A phenylalanine set on a helix, among mostly charged and polar neighbours, is the landmark of this site. It belongs to an ATP cone domain-containing protein from Bacteroidales, of which the sequence may be just one domain. The binder is a nanobody of 117 residues. Every structure and outcome here is computed, and none is measured.

The target: MIQTVIKRDGRIVGFNEEKIATAIRKAMLHTENGEDRELIRQITDHISFKGDTQMTGEAIQDAVELELMNSSRKDVAQKYIAYRNQRSIARKAKTRDMFLEIINIK

The starting nanobody: DVQLVESGGGVVQPGGSLRLSCVASGYTFSGNGVGWYRQAPGKEREKVAHIGSSGDTGYADSAKGRFTISRDESKNTVYLQMNSLRPEDTAAYYCRAWDLDLEKSYWGQGTLVTVSS

Structure prediction before any mutation:
Amino acid sequence: MIQTVIKRDGRIVGFNEEKIATAIRKAMLHTENGEDRELIRQITDHISFKGDTQMTGEAIQDAVELELMNSSRKDVAQKYIAYRNQRSIARKAKTRDMFLEIINIK
Amino acid sequence: DVQLVESGGGVVQPGGSLRLSCVASGYTFSGNGVGWYRQAPGKEREKVAHIGSSGDTGYADSAKGRFTISRDESKNTVYLQMNSLRPEDTAAYYCRAWDLDLEKSYWGQGTLVTVSS
């Protein structure tokens, strides 16, 4: 059962299953088939109890994608993966923008 | 307004048993998951057990084989049966309900369990 999460910056925080459920719900709302609350709760519970005591955020997201791909809602899995990639691109773009601001300072 | 009230805590000898209850008012557990957490003095709160919306159960490694979570939907109550209690089980025990629609957690005030040896 997951108790703690290692963040990208190395911080260790308590595991909050609400964040997983909210992320899955957001992906579902971007599909034509919409929200499935029962599936959200089932996946969230299953990840919480099957996971190691301490996990990285990336390992937790990998588990969410796998659960969605193994479900009847593969359409949600595609949206979840796209959402995760958009966040990764935004982080890289922010770093690039900060670098460009530095070199453009006259 | 949602309220969760825990009961059934107390002082017990090692190897003993206790049954905790969590009664909800102002909301039903139907379609939602419920968890039991504990916090020992000077330690972080940890999840001990949960029962999912479909009735699936899960336990922390420290609780497996000794604790059983169950639900009585007709009484809007969740139970934690704790057997083979050890001194390290001494903690305040809390029930938590999470409402996906409101995006809110609800916590009880807790019930104290002391395993003295």
């Amino acid at each position: 059962m997951i108790q703690t999460v290692i963040k990208r910056d190395g911080r260790i925080v308590g595991f909050n299953e609400e964040k997983i459920a909210t992320a899955i719900r957001k992906a579902m709302l971007h599909t034509e088939n919409g929200e499935d609350r029962e599936l959200i709760r089932q996946i969230t519970d299953h990840i919480s109890f099957k996971g190691d005591t301490q996990m990285t955020g990336e390992a937790i997201q990998d588990a969410v994608e796998l659960e969605l791909m193994n479900s009847s809602r593969k359409d949600v899995a595609q949206k979840y993966i796209a959402y995760r990639n958009q966040r990764s691109i935004a982080r890289k773009a922010k770093t690039r923008d900060m670098f460009l601001e530095i070199i453009n300072i006259k | 307004d949602v309220q969760l009230v825990e009961s059934g805590g107390g002082v017990v000898q090692p190897g003993g048993s206790l049954r905790l209850s969590c009664v909800a008012s102002g909301y039903t557990f139907s379609g939602n998951g419920v968890g039991w957490y504990r916090q020992a003095p000077g330690k972080e709160r940890e999840k001990v057990a949960h029962i999912g919306s479909s009735g699936d159960t899960g336990y922390a490694d420290s609780a497996k084989g000794r604790f059983t979570i169950s639900r009585d939907e007709s009484k809007n109550t969740v139970y934690l049966q704790m057997n083979s209690l050890r001194p390290e089980d001494t903690a305040a025990y809390y029930c938590r309900a999470w409402d996906l629609d409101l995006e809110k957690s609800y916590w009880g005030q807790g019930t104290l369990v002391t395993v003295s040896s």

Positions run sequentially along each chain, without an antibody numbering scheme. The landmark is the target's F49, which initially meets H50 of the binder's CDR2 loop. The binder's CDR1 hydrogen-bonds to the target's R41, and its framework residue K47 reaches the target's M1, Q3 and E17. CDR3 faces the target's acidic E17 and E18 and its basic R25 and R37. Each round substitutes binder residues in the baseline, the best design so far.

Which binds more strongly, the starting design or one with S to G at position 53 and L to Y at position 100?

The variant is predicted to be stronger and becomes the baseline. In CDR3, L100 rests against the target's R37 and I40. Tyrosine, with its broad ring and hydroxyl, keeps those contacts and adds packing and hydrogen bonds with R25 and E35. In CDR2, glycine gives up most of the serine's contact with the target's R41, while the neighbouring S54 gains hydrogen bonds to the target's D45. A closer backbone approach may help, but the substitutions arrive together and the credit cannot be divided.

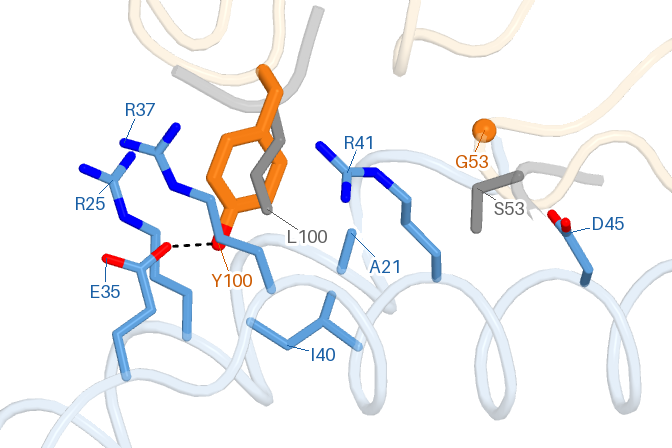
S to G at position 53 and L to Y at position 100 near the target's R25, E35, R37 and D45, with old side chains gray, new ones orange and target residues blue. These views use one predicted model apiece and draw its polar contacts as dashes; the text follows the consensus of the predictions, so the two can differ.

How would binding shift with G to L at position 52 and G to S at position 53?

It is predicted to weaken sharply, so the baseline stays. These CDR2 glycines only graze the target, around R41, D45 and F49, yet the variant finds no reliable binding pose. Side chains may crowd the loop or restrict its bend.

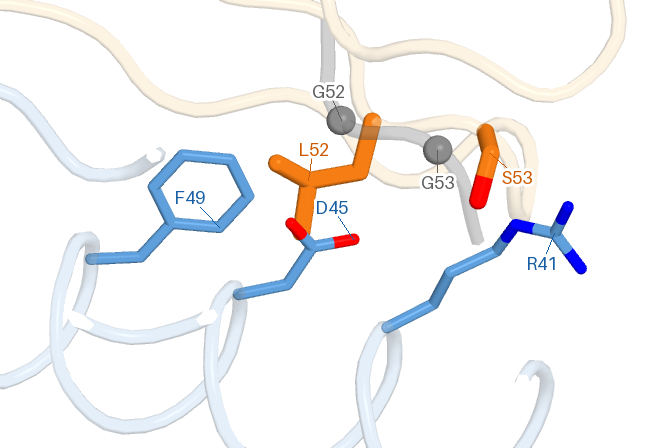
G to L at position 52 and G to S at position 53, laid onto the earlier pose by the target's R41, D45 and F49.

What is the likely effect of G to P at position 53 and Y to W at position 59?

A large loss is predicted, and neither is kept. The binder's G53 lies lightly against the target's R41 and D45, and its Y59, also in CDR2, brushes M1. The variant cannot be placed with confidence. Proline stiffens a backbone and tryptophan adds bulk, so either could be responsible.

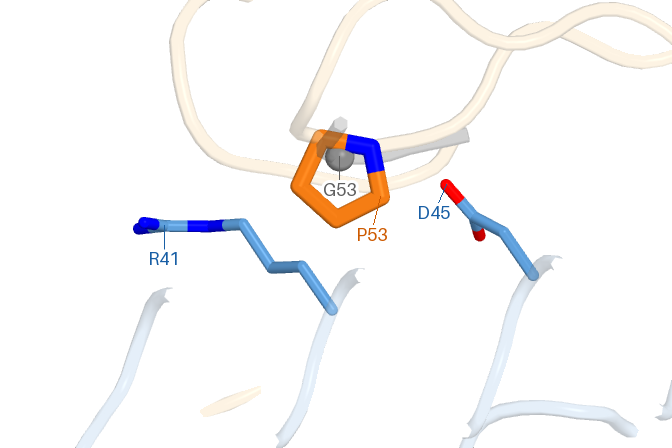
G to P at position 53, laid onto the earlier pose beside the target's R41 and D45.

How does G to N at position 52, with Y to M at position 59, rank against the baseline?

The baseline is far stronger in the prediction and remains. Both original residues make only faint contact, and the variant has no dependable pose. With asparagine faring like leucine, position 52 may need glycine whatever the replacement's polarity, though both cases include another substitution.

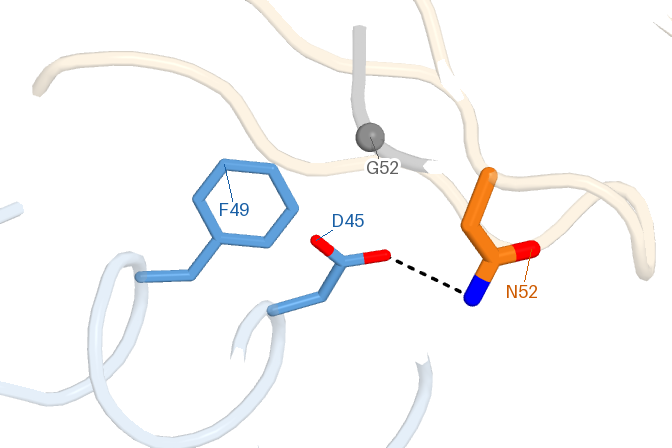
G to N at position 52 beside the target's D45 and F49.

What would happen with G to S at position 53 and W to F at position 98?

Binding is expected to weaken, so the pair is dropped. In CDR3, W98 lies against the target's E18 and A21. Phenylalanine is smaller and cannot donate a hydrogen bond, but with no trustworthy pose and position 53 also altered, its part is unclear.

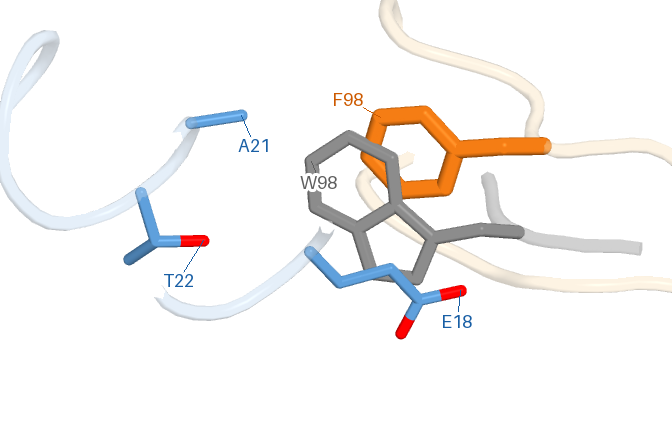
W to F at position 98 near the target's E18, A21 and T22.

What comes of R to N at position 96 and W to Y at position 98?

The prediction is a loss, and the baseline holds. In CDR3, R96 forms a salt bridge with the target's E18, whereas the short, neutral asparagine makes no lasting contact. Tyrosine still meets E18 but loses A21, and the binder's S54 loses its backbone hydrogen bond to D45. The missing charge pair is a plausible contributor.

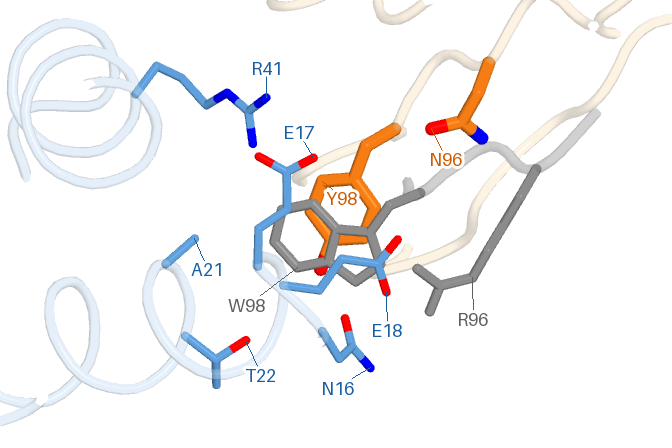
R to N at position 96 and W to Y at position 98 near the target's E17, E18 and A21.

Which is stronger, the baseline or G to S at position 53 alone?

The baseline is predicted to be much stronger and stays. Restoring the original serine replaces a light touch on the target's R41 and D45 with no convincing pose. This isolates the glycine's importance, at least with Y100 present. The arrangement adopted in the first round seems to depend on its small size or flexibility.

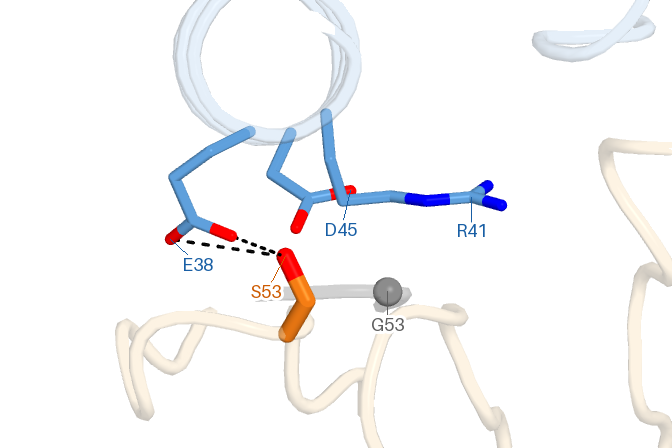
G to S at position 53 near the target's E38, R41 and D45.

How would binding respond to G to R at position 55 and W to Q at position 98?

It is predicted to strengthen, and both enter the baseline. Where tryptophan packs against the target's E18 and A21, glutamine packs against and hydrogen-bonds to both E17 and E18. An amide donor plausibly suits these carboxylates better than a large ring. The binder's R96 regains a salt bridge to E17, while its Y100 leaves R25 and meets E18. In CDR2, R55 only skims the target's D45, as glycine does, though its charge might help. Neither substitution is tested alone.

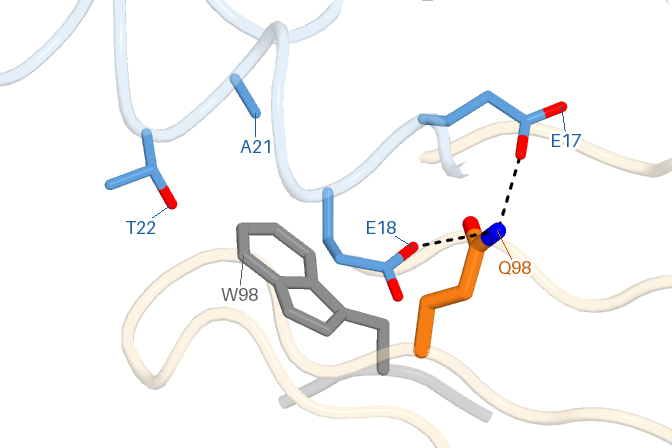
W to Q at position 98 near the target's E17, E18, A21 and T22.

What is the likely effect of D to N at position 101?

Weaker binding is predicted, so the aspartate stays. This CDR3 residue forms a salt bridge with the target's R37, despite lying near the like-charged E35. Asparagine has a similar shape but no charge, and only grazes R25, E35 and R37. The attraction apparently outweighs the repulsion.

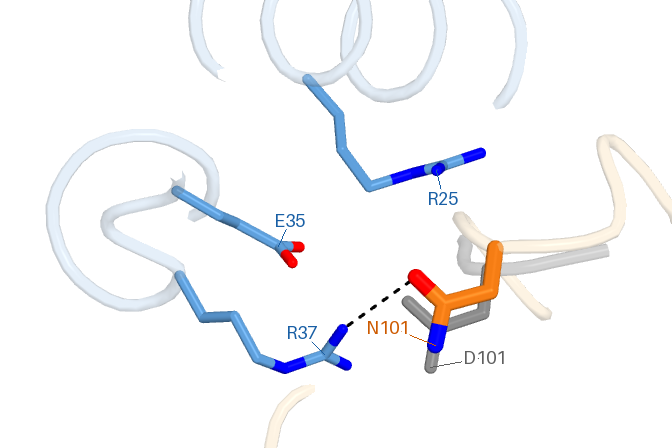
D to N at position 101 among the target's R25, E35 and R37.

How does D to V at position 99, with S to N at position 105, compare with the baseline?

The baseline is expected to bind far more strongly and is retained. Both CDR3 residues make slight contact with the target's E18, and the variant has no reliable pose. Such faint contacts do not explain the loss, which may reflect a change in loop shape.

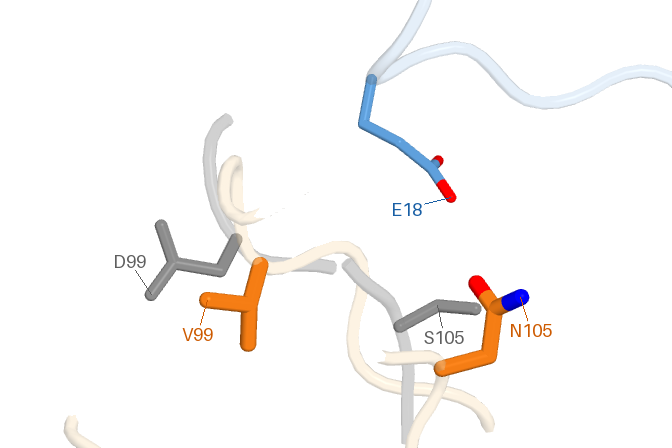
D to V at position 99 and S to N at position 105, laid onto the earlier pose near the target's E18.

How would binding shift with H to Y at position 50 and R to N at position 96?

It would weaken, by the prediction, and neither is adopted. Tyrosine packs on the target's E17 and F49 just as histidine does. Asparagine, however, forfeits arginine's hydrogen bond to N16 and salt bridges to E17 and E18, and the binder's E103 slips off E18 and K19. Both variants with N96 lose ground, which suggests that the arginine matters without isolating it.

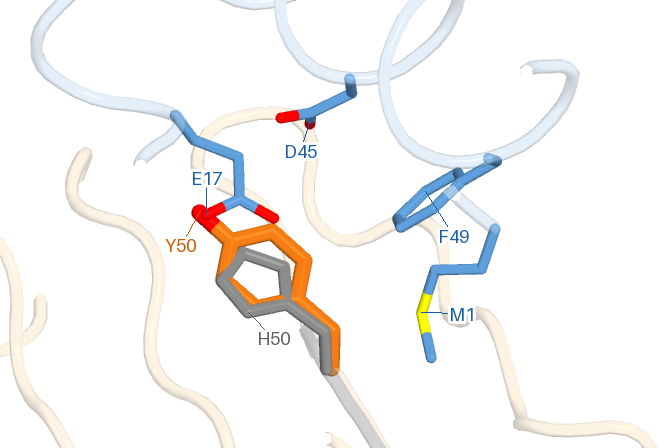
H to Y at position 50 near the target's M1, E17 and F49.

What follows from S to T at position 54?

A gain is predicted, and threonine joins the baseline. This CDR2 serine packs against the target's R41 and Q42 and hydrogen-bonds to D45 through both backbone and side chain. Threonine preserves all of this and also packs against D45. Its extra methyl probably improves the fit while the hydroxyl keeps its partner.

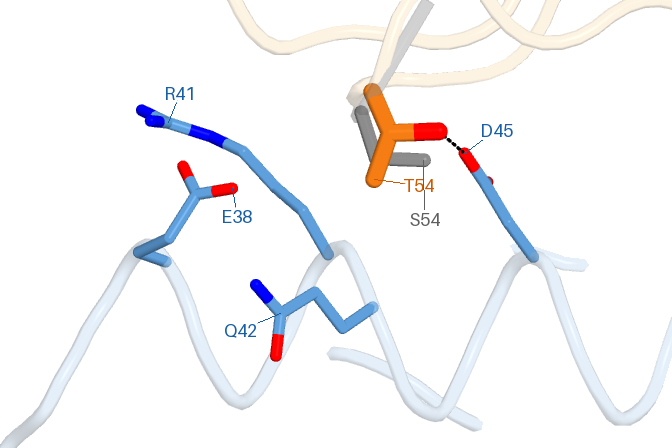
S to T at position 54 beside the target's R41, Q42 and D45.

Which ranks higher, the baseline or G to R at position 53?

The baseline does, by a wide predicted margin, and it stays. The binder's G53 now makes a backbone hydrogen bond to the target's D45. Arginine could in principle pair with that aspartate, yet no confident placement emerges. As with serine and proline, the loop seems unable to keep its close approach without glycine.

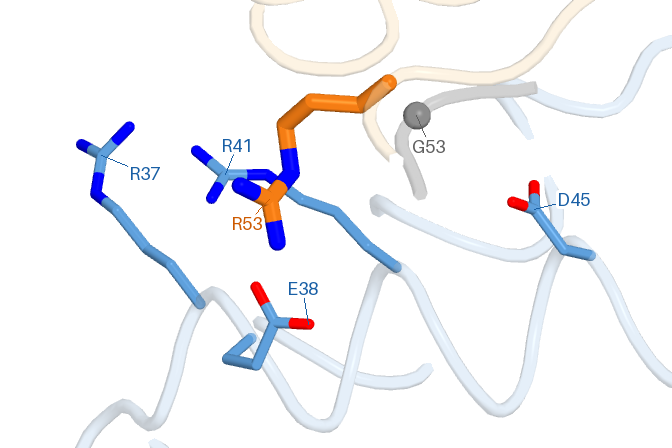
G to R at position 53, laid onto the earlier pose near the target's R41 and D45.

What would Y to R at position 100 do to binding?

It is expected to weaken it greatly, so tyrosine remains. By now Y100 has shifted to lie against the target's E17, E18 and A21, with a backbone hydrogen bond to T22. The arginine variant lacks a credible pose despite those nearby acids, suggesting that the ring's packing matters more here than added positive charge.

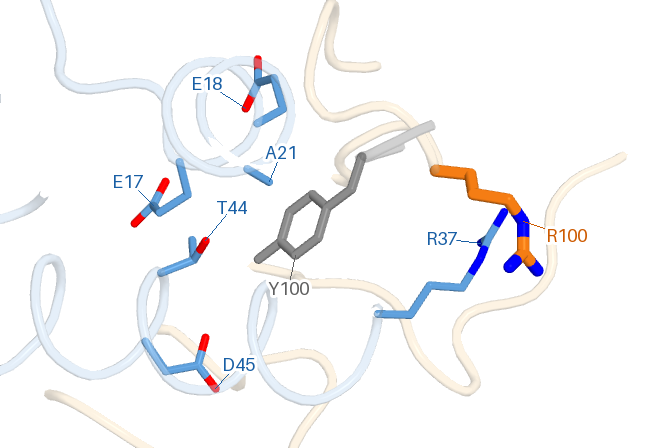
Y to R at position 100, laid onto the earlier pose near the target's E17, E18 and A21.

What is the likely effect of D to A at position 56 and D to Q at position 99?

No real change is predicted, and the baseline is kept. In CDR2, alanine packs on the target's F49 as aspartate does, and glutamine at 99 remains marginal to E18. Neither acid appears essential. The binder's D101 loses its salt bridge to R37 without an evident net cost, so that pairing may be dispensable in some settings.

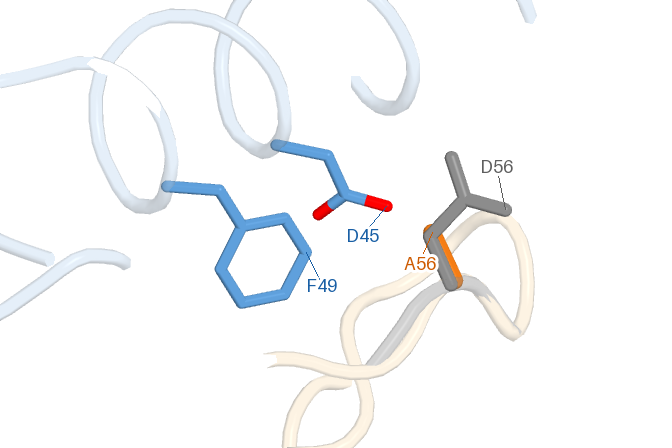
D to A at position 56 beside the target's D45 and F49.

How does G to P at position 52 rank against the baseline?

It is predicted to bind far more weakly and is set aside. Glycine just brushes the target's D45 and F49, but proline leaves no dependable pose. Together with leucine and asparagine, this points to a need for glycine's compactness or backbone freedom.

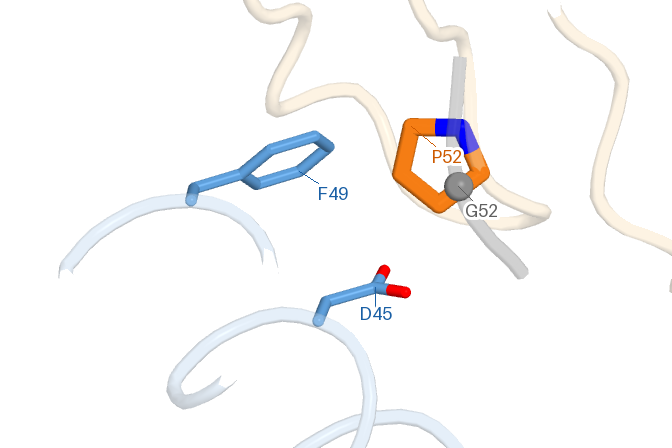
G to P at position 52, laid onto the earlier pose by the target's D45 and F49.

How would binding shift with K to R at position 104 and S to N at position 105?

A steep fall is predicted, leaving the baseline in place. Both CDR3 residues sit at the fringe of the target's E18, and the variant cannot be positioned reliably. The contacts offer no explanation, although N105 also features in an earlier large loss.

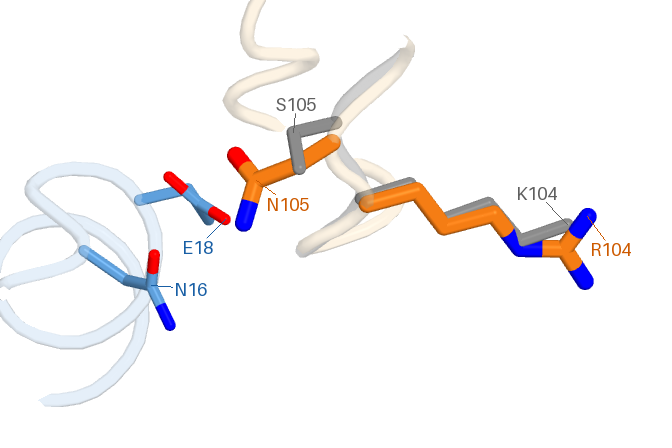
K to R at position 104 and S to N at position 105, laid onto the earlier pose near the target's N16 and E18.

What comes of Q to R at position 98 and S to R at position 105?

A large loss is expected, and neither is carried forward. The binder's Q98 hydrogen-bonds to the target's E17 and E18, while S105 grazes E18. With arginines, no convincing pose remains. They may crowd a patch already served by the binder's R96, but their effects cannot be separated.

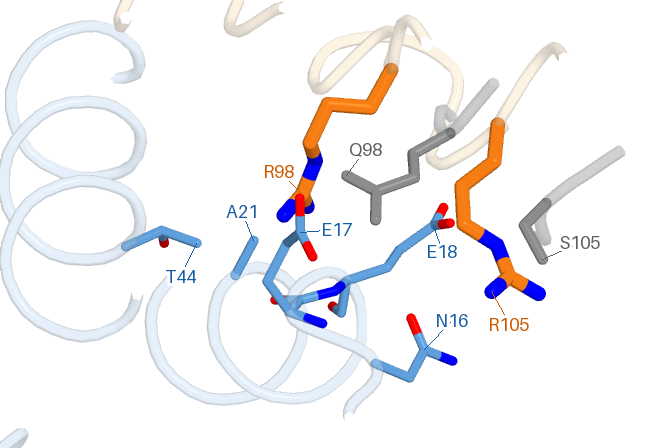
Q to R at position 98 and S to R at position 105 near the target's N16, E17 and E18.

Which design is best overall?

It is the one completed by S to T at position 54, which also carries G53, R55, Q98 and Y100. It is predicted to bind far better than the start, with moderate confidence in its modelled interface.

Its sequence: DVQLVESGGGVVQPGGSLRLSCVASGYTFSGNGVGWYRQAPGKEREKVAHIGGTRDTGYADSAKGRFTISRDESKNTVYLQMNSLRPEDTAAYYCRAQDYDLEKSYWGQGTLVTVSS

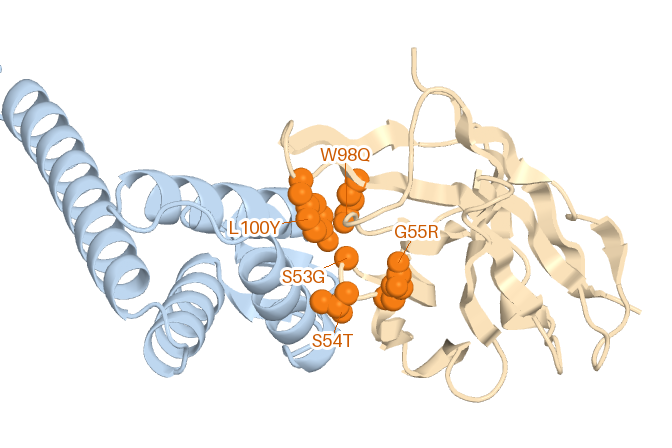
The whole final complex, with the target pale blue, the binder pale orange and side chains that differ from the start as orange spheres.

What does this target want from a binder?

At the target's E17 and E18, the predictions favor a CDR3 offering complementary chemistry: arginine at 96 for salt bridges, glutamine at 98 for hydrogen bonds and tyrosine at 100 for packing that extends to A21. An aspartate at 101, facing the target's R37, is preferred to asparagine.

Along the target's helix from R41 to F49, they favor glycines at binder positions 52 and 53, followed by threonine at 54 to pack and hydrogen-bond against D45. The binder's H50 and D56 cover F49, with alanine apparently tolerated at 56. Its G31, K47 and E103 also contribute contacts but are never varied.

The predictions disfavor replacing either of those CDR2 glycines, removing the charge at 96, or adding arginine at 53, 98 or 100 simply because acids lie nearby. They also argue for keeping serine at 105, although its replacements, like those at 96 and 98, always come with a second substitution.